Interviewer: The target is a translation elongation factor EFG/EF2 domain-containing protein from Actinomycetes.

Target sequence: MTEPRRFPPHPIRGVHVLRVPRGNCAPYINVTLDFEPAPEGFVFEAVDGVLDDWEWPEDVPSFLNHLVAGIEEELRHEDYGVVVATRAVLRHARAHQVDSGEYSFMLGGKYAVQEALGRAFGLTRRERGLH

Starting nanobody: QVQLVESGGGVVQPGRSLRLSCAASGSSGIIRFSGWYRQAPGKQRELVASISDGGGRTNYADSVKGRFTISRDNSKNTMYLQMNSLKPEDTAVYYCYAIMYPANGGGRFWLEIYWGQGTQVTVSS

Co-folded model of the target and the binder:
């Protein structure tokens, strides 16, 4: 029996998701994450100074909690077929007063996972199905 | 349960100083960010100062820059606001806040914000 692959198989650092609005209703996204092997499950951390440019501290819990939810939800998507053994580390995040929110941070988390999976395995596992 | 307790408010003359304290109790979490808001009668609450958990980043409202200094003493789990050169316009109820991250999370990690009950600062001749 072939064991499912663990994500990440090795440290994947400097995953930067940048989306700058170019039209109506486009979210601003600017987060930088590392993904590191963990013994089991999902762990999230943020480095000291991660929000040095953040001006609205009361929004931090909501925005970051949605970032974390996006990461974990995407990692557990059945199409990838990976064992989640992941420590996600937030290195930097910025928010835009108008174009950032809970949804933009959730998307940032999902996009960061998609990028990290591409780096780890070369192709999205959704395109190949599950083994 | 986390509780924030402010102290140090009072009535002072213009040009004098006050030092506000905000002590956190009952917490097993890690404070990531903390700071002070104030609300004057008939006005909206405004951010006065904030400080990151490492103490490396501070932010101040323009109206208090150069007069107020925020600091933390992690050994006492206490945050301070030194208010120098006080003006009548500084009269308000001052509220501390803290954003906390669980210290011991084997499961999901999430942040919460906590508020103090407020302390009155009155600057009048």
């Amino acid at each position: 029996m072939t064991e499912p692959r663990r994500f990440p198989p090795h440290p994947i650092r400097g995953v930067h998701v940048l989306r700058v609005p170019r039209g109506n209703c486009a979210p601003y996204i600017n987060v930088t994450l590392d993904f590191e092997p963990a013994p089991e499950g999902f762990v999230f951390e943020a480095v000291d100074g991660v929000l040095d440019d953040w001006e609205w501290p009361e929004d931090v819990p909501s925005f970051l909690n949605h970032l974390v939810a996006g990461i974990e939800e995407e990692l557990r998507h059945e199409d990838y077929g990976v064992v989640v053994a992941t420590r996600a580390v937030l290195r930097h995040a910025r928010a835009h007063q108008v174009d950032s929110g809970e949804y933009s941070f959730m998307l940032g988390g999902k996009y960061a996972v998609q990028e990290a999976l591409g780096r780890a395995f070369g192709l999205t596992r959704r395109e190949r199905g599950l083994h | 349960q986390v509780q924030l307790v402010e102290s140090g408010g009072g009535v002072v003359q213009p040009g004098r100083s006050l030092r506000l304290s905000c002590a956190a109790s009952g917490s097993s979490g890690i404070i990531r960010f903390s700071g002070w808001y104030r609300q004057a009668p008939g006005k909206q609450r405004e951010l006065v100062a904030s400080i990151s958990d490492g103490g490396g980043r501070t932010n101040y409202a323009d109206s208090v820059k150069g007069r107020f200094t925020i600091s933390r003493d992690n050994s006492k789990n206490t945050m301070y606001l030194q208010m120098n050169s006080l003006k009548p316009e500084d009269t308000a109820v001052y509220y501390c806040y803290a954003i906390m991250y669980p210290a011991n999370g084997g499961g999901r990690f999430w942040l919460e914000i906590y508020w103090g009950q407020g302390t009155q600062v009155t600057v009048s001749s």

All structures and binding outcomes here are computed, not measured.

Does Phe33Gln, numbered sequentially along the nanobody, damage binding?

Designer: It doesn't; predicted binding improves. In CDR1, Phe33 only grazes target Leu51, whereas glutamine hydrogen-bonds to its backbone, which may explain the gain. Binder Arg57 and Trp115 also gain packing against target Asp48 and Glu58, respectively. This variant becomes the parent sequence, on which further changes build.

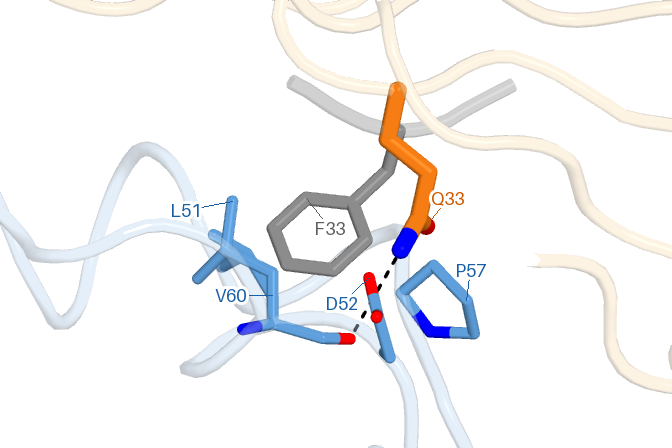
Phe33Gln near target Leu51 and Asp52, with the old side chain gray, the new one orange and target residues blue. Dashes in these pictures mark polar contacts in a single prediction; the text follows the consensus of the predictions, so the two can differ.

Interviewer: Were the binder to carry Arg32Pro and Phe109Tyr, how would it fare?

Designer: Likely far worse than the parent sequence, which stays. Arg32 hydrogen-bonds to the backbone of target Ala46, and Phe109 in CDR3 rests against target Phe44, Leu64 and Val68. The variant cannot be placed reliably. Proline may distort CDR1, or the added hydroxyl may suit that hydrophobic patch poorly.

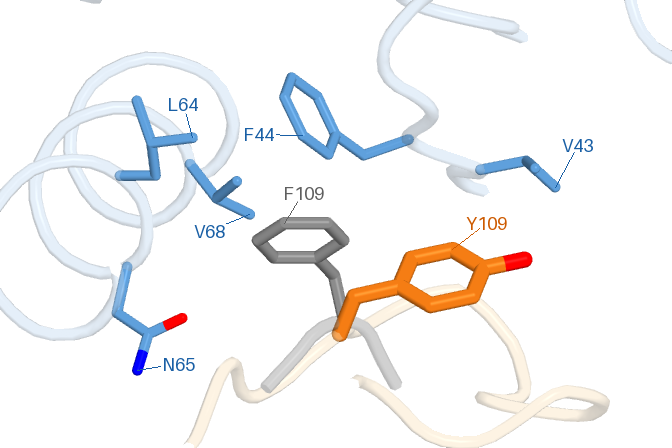
Phe109Tyr near target Phe44, Leu64 and Val68.

Interviewer: Would you expect Arg32Leu with Ile113Met to destabilise the complex?

Designer: No, it is likely stabilised, and both changes carry forward. Leu32 trades the bond to target Ala46 for packing against target Leu51, although Gln33 loses its hydrogen bond. In CDR3, Met113 lies against target Pro57 and Glu58, where isoleucine meets Glu58 and Pro61. Either change could be responsible.

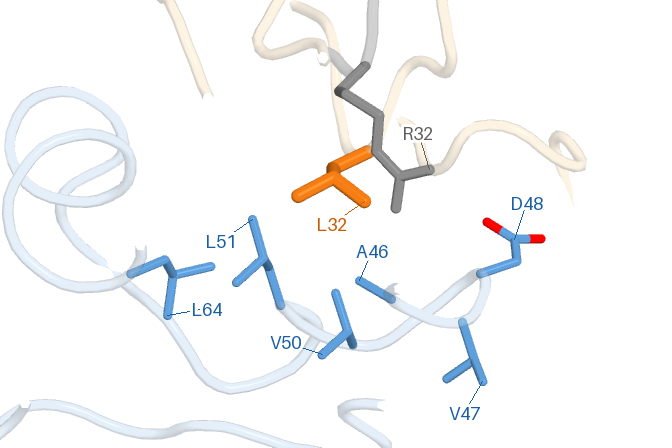
Arg32Leu near target Ala46, Val50 and Leu51.

Interviewer: Assess whether Leu32Gly with Asn59Tyr damages binding.

Designer: It does; predicted binding suffers greatly, and neither is kept. No dependable arrangement emerges. Glycine removes the side chain covering target Leu51, while tyrosine adds bulk in CDR2, where Asn59 just brushes target Asp52. Their effects cannot be separated.

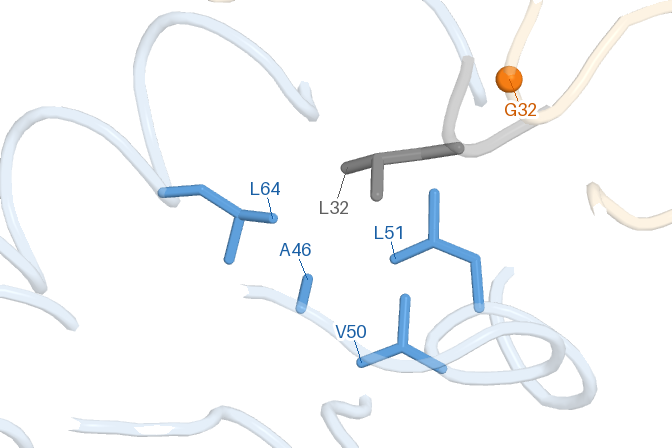
Leu32Gly laid onto the parent's pose, near target Val50 and Leu51.

Interviewer: How would the binder fare with just the reversal, Leu32Arg?

Designer: Likely worse than the parent sequence. Arg32 and Gln33 regain their hydrogen bonds to the target backbone, but leucine's packing against target Leu51 goes. This isolates position 32 and suggests that hydrophobic contact is worth more here than those bonds. Leu32 stays.

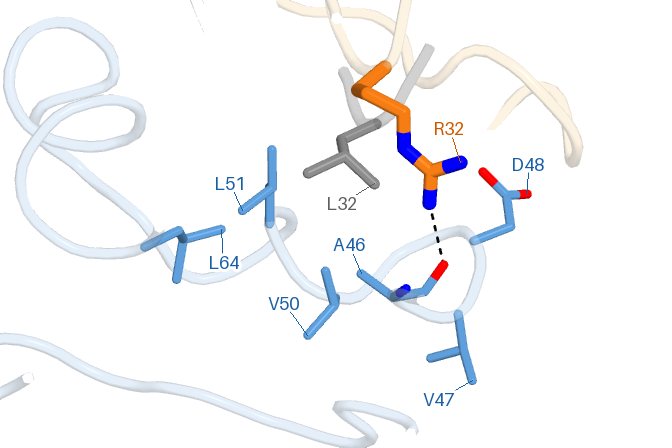
Leu32Arg near target Ala46 and Leu51.

Interviewer: Would Arg57Ser destabilise the complex?

Designer: No, the complex is likely stabilised, so Ser57 joins the parent sequence. This CDR2 arginine lies against target Asp52 and forms a salt bridge with it; serine makes a hydrogen bond instead. Binder Tyr37 loses its packing with target Pro57. A short donor may cost less to immobilise than a long, flexible arginine.

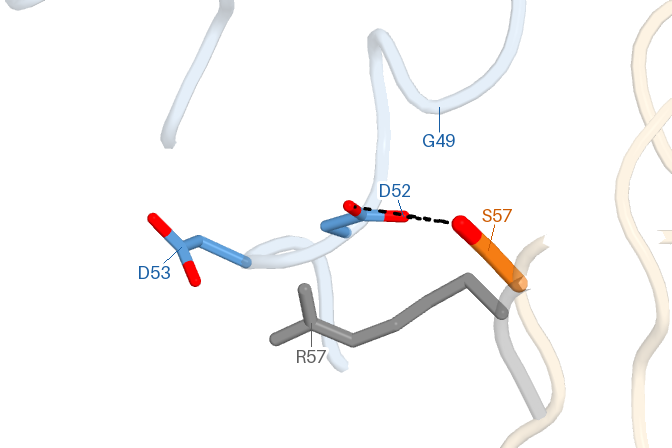
Arg57Ser near target Gly49, Asp52 and Asp53.

Interviewer: Do Tyr97Ala and Leu111Pro together damage binding?

Designer: They do; expected binding falls sharply, and both are dropped. In the parent's CDR3, Tyr97 contacts target Pro57, while Leu111 sits against target Pro61 and Leu64 and bonds through its backbone to Asn65. The variant has no trustworthy placement. Alanine removes an aromatic ring and proline removes a backbone NH, so either could disrupt the grip on this helical surface.

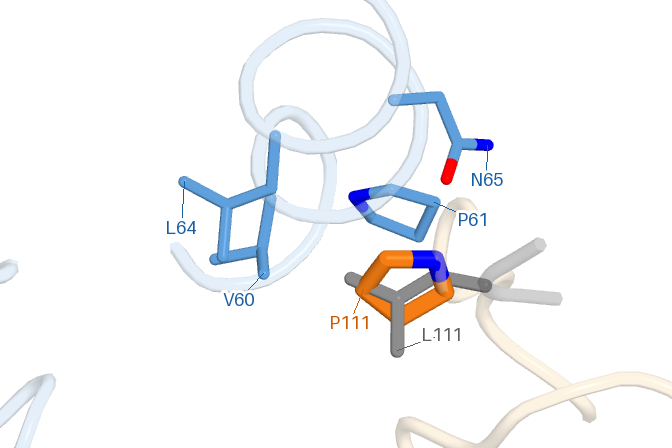
Leu111Pro laid onto the parent's pose, near target Pro61, Leu64 and Asn65.

Interviewer: Were the binder to carry Met113Leu, how would it compare?

Designer: Likely far worse, so Met113 remains. Leucine keeps contact with target Glu58 but misses Pro57, even as binder Tyr37 regains that proline. Isoleucine misses it too, suggesting that unbranched methionine reaches where branched side chains cannot.

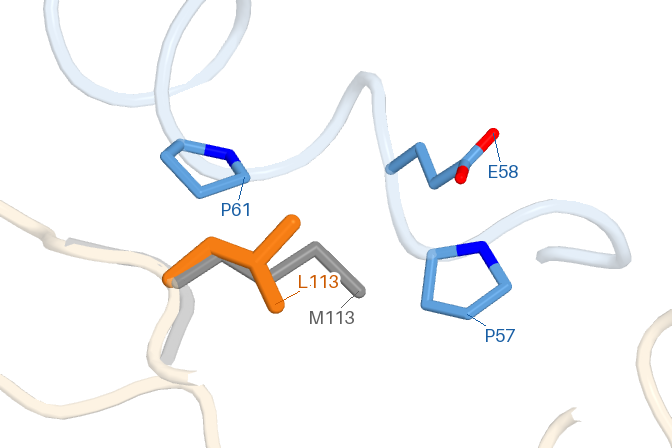
Met113Leu near target Pro57, Glu58 and Pro61.

Interviewer: Would you expect Ile30Lys to destabilise the complex?

Designer: No, stability likely stays about the same. Neither residue at this CDR1 position makes lasting contact with the target, which probably explains why adding a charge matters so little. The parent sequence keeps Ile30.

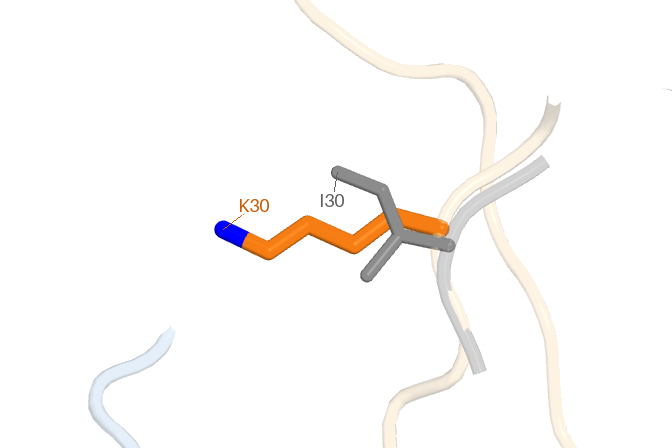
Ile30Lys, with no target residue close enough to draw.

Interviewer: Assess whether Gly55Tyr with Gly56His damages binding.

Designer: It does; modelled binding suffers, and both CDR2 glycines stay. Each only skims target Asp48. Tyr55 does no more, and His56 has no persistent contact, although binder Tyr37 gains a hydrogen bond to target Glu58. The contacts leave the loss unexplained; perhaps the loop needs glycine's flexibility.

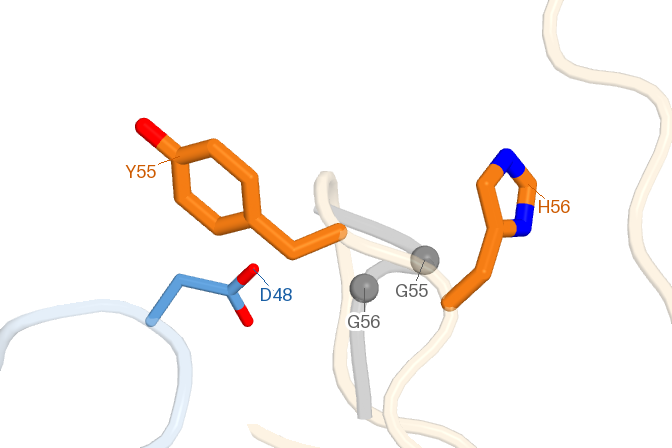
Gly55Tyr and Gly56His near target Asp48.

Interviewer: How would Tyr101Phe fare against the parent sequence?

Designer: Likely worse, so it is left out. Removing the hydroxyl from this CDR3 residue ends a faint contact with target Ala46, while binder Tyr37 gains a hydrogen bond to target Glu58. These differences do not clearly account for the decline.

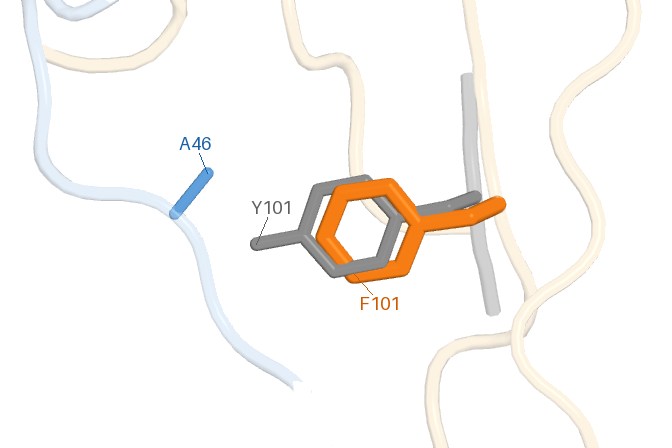
Tyr101Phe near target Ala46.

Interviewer: Is Ile31Val likely to destabilise the complex?

Designer: No, predicted stability is about level. Valine trims one carbon from a CDR1 side chain that has no consistent target contact in either form. Ile31 is retained.

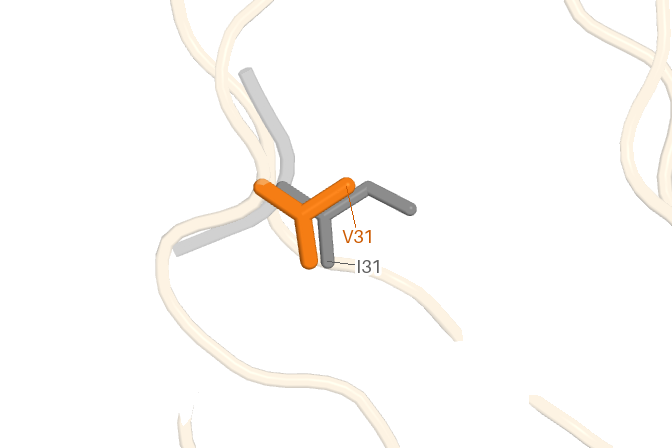
Ile31Val, with no target residue near enough to show.

Interviewer: Do the binder changes Asp53Gly and Gly54Ser damage binding?

Designer: They don't; predicted binding improves, and both enter the parent sequence. These CDR2 positions keep their backbone hydrogen bonds to target Asp48, and Ser54 adds a side-chain hydrogen bond and packing there. Binder Tyr37 also picks up target Pro57 and a hydrogen bond to Glu58. Removing the binder's aspartate may ease repulsion from Asp48, but neither change can be credited alone.

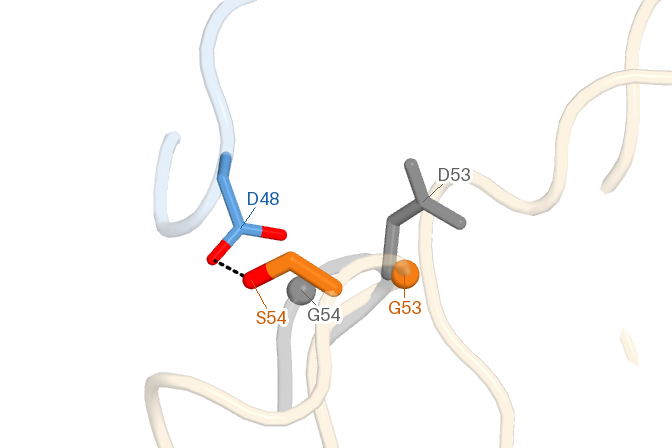
Asp53Gly and Gly54Ser near target Asp48.

Interviewer: Were the binder to carry Ser57His and Leu111Lys, how would it fare?

Designer: Likely far worse, and neither is adopted. His57 still bonds to target Asp52 and adds packing against Asp48 and Gly49, while binder Asn59 gains a bond to the Asp52 backbone. Lys111, however, gives up leucine's packing and backbone bond, scarcely reaching target Pro61 and Asn65. Binder Leu32, Gln33 and Tyr37 lose packing too. A charge on the hydrophobic helix face is a plausible cause, though histidine may contribute.

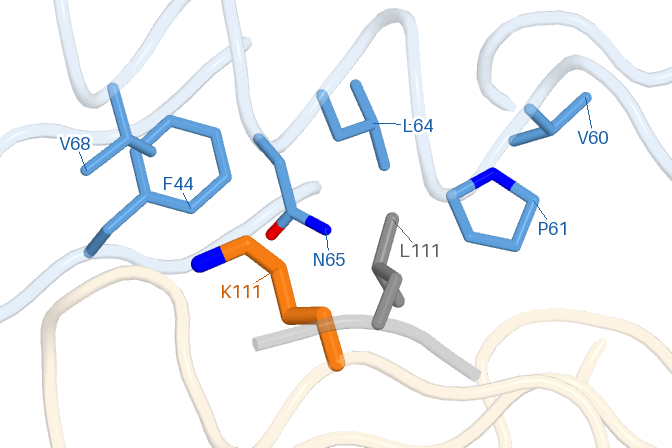
Leu111Lys near target Pro61, Leu64 and Asn65.

Interviewer: Would you expect Ser52Asn to destabilise the complex?

Designer: No, stability likely holds about steady. Either CDR2 side chain hydrogen-bonds to target Asp48, which may be what matters here. Binder Gln33, Ser54 and Ile99 lose some packing without evident cost. The parent sequence keeps Ser52.

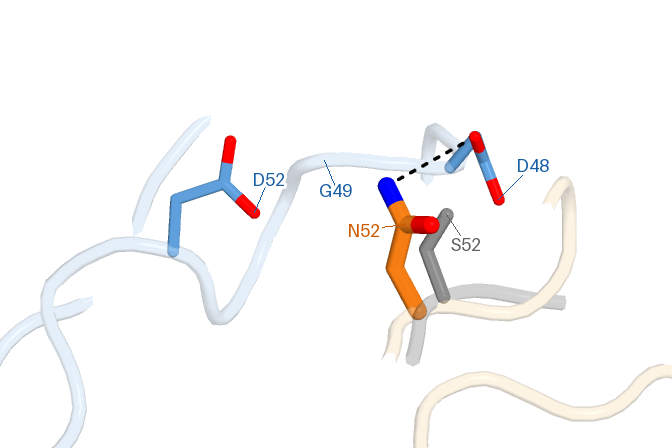
Ser52Asn near target Asp48, Gly49 and Asp52.

Interviewer: Assess whether Ser54Pro with Gly55Lys damages binding.

Designer: It does; computed binding suffers badly, so both are discarded. Pro54 still touches target Asp48 but loses serine's backbone and side-chain hydrogen bonds. Lys55 hardly reaches Asp48, from a position that had no steady contact. Binder Ser52, Gly53 and Ser57 also lose their bonds to the target's aspartates. Proline cannot donate a hydrogen bond and may unravel this network, although lysine's share is unknown.

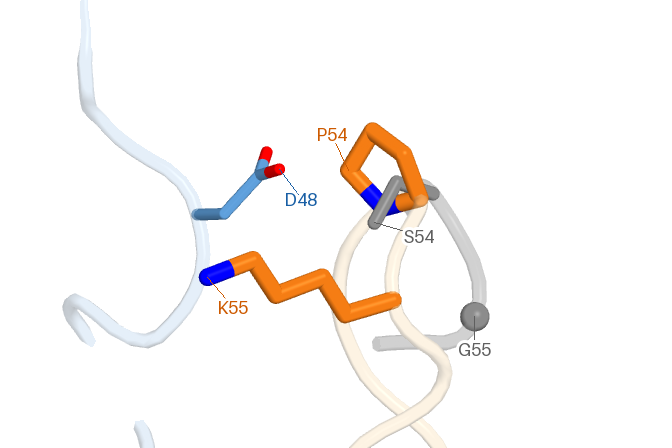
Ser54Pro and Gly55Lys near target Asp48.

Interviewer: How would Ser52Asn combined with Ile99Trp fare?

Designer: Likely far worse than the parent sequence, which stands. In CDR3, Trp99 keeps isoleucine's contacts with target Pro57, Val60 and Pro61 and adds Leu51. Yet binder position 52 loses its bond to target Asp48, and Gln33, Tyr37 and Ser54 lose packing. Since Ser52Asn alone is about neutral, tryptophan's bulk probably displaces its neighbours, by itself or together with asparagine.

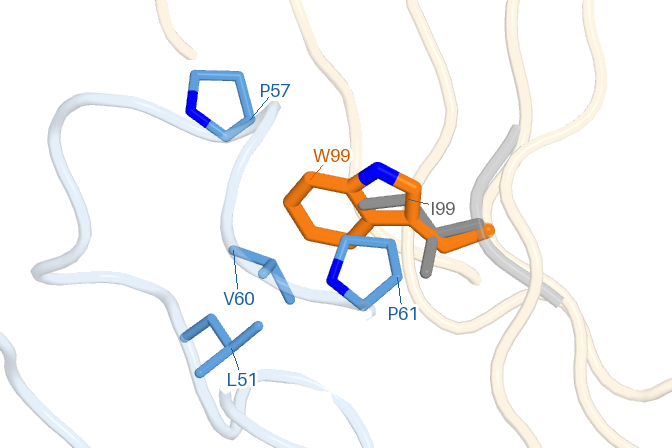
Ile99Trp near target Leu51, Pro57, Val60 and Pro61.

Interviewer: Which design is best overall?

Designer: The one carrying Arg32Leu, Phe33Gln, Asp53Gly, Gly54Ser, Arg57Ser and Ile113Met. It is predicted to bind far better than the starting nanobody, with a confidently modelled interface.

Final sequence: QVQLVESGGGVVQPGRSLRLSCAASGSSGIILQSGWYRQAPGKQRELVASISGSGGSTNYADSVKGRFTISRDNSKNTMYLQMNSLKPEDTAVYYCYAIMYPANGGGRFWLEMYWGQGTQVTVSS

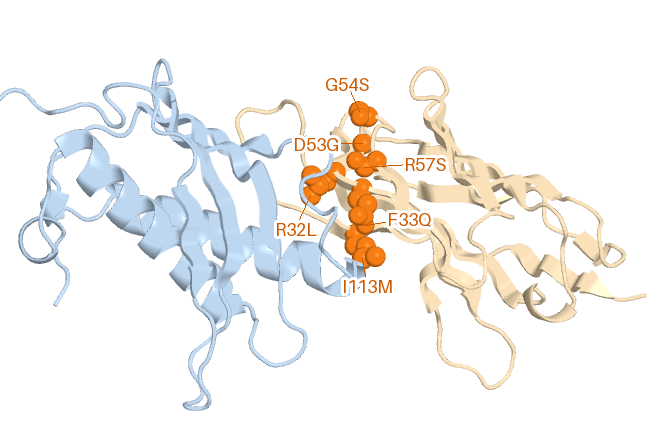
The whole final complex, with the target pale blue, the binder pale orange and side chains that differ from the start as orange spheres.

Interviewer: What does this target want from a binder?

Designer: Along the target's acidic loop, the predictions favor small, neutral hydrogen-bond donors: binder Ser52, Ser54 and the Gly53 backbone around target Asp48, and Ser57 at target Asp52. Beside them, hydrophobic Leu32 covers target Val50 and Leu51, with Gln33 also against Leu51.

On the helical surface, they favor closely fitted hydrophobic side chains. Binder Leu47, Tyr97, Ile99 and Met113 gather around target Pro57, Leu111 meets target Pro61 and Leu64, Phe109 meets target Phe44 and Val68, and Trp110 rests on target Asn65. Binder Tyr37 and Arg45 provide polar partners for target Glu58, as Arg108 does for target Glu72.

Binder positions 30 and 31 tolerate the changes tried. The predictions disfavor arginine at 32, phenylalanine at 101, leucine at 113 and probably tryptophan at 99. With less certainty, because the changes come in pairs, they also argue against proline at 32, 54 or 111, a charge at 111, and bulky replacements for Gly55 and Gly56.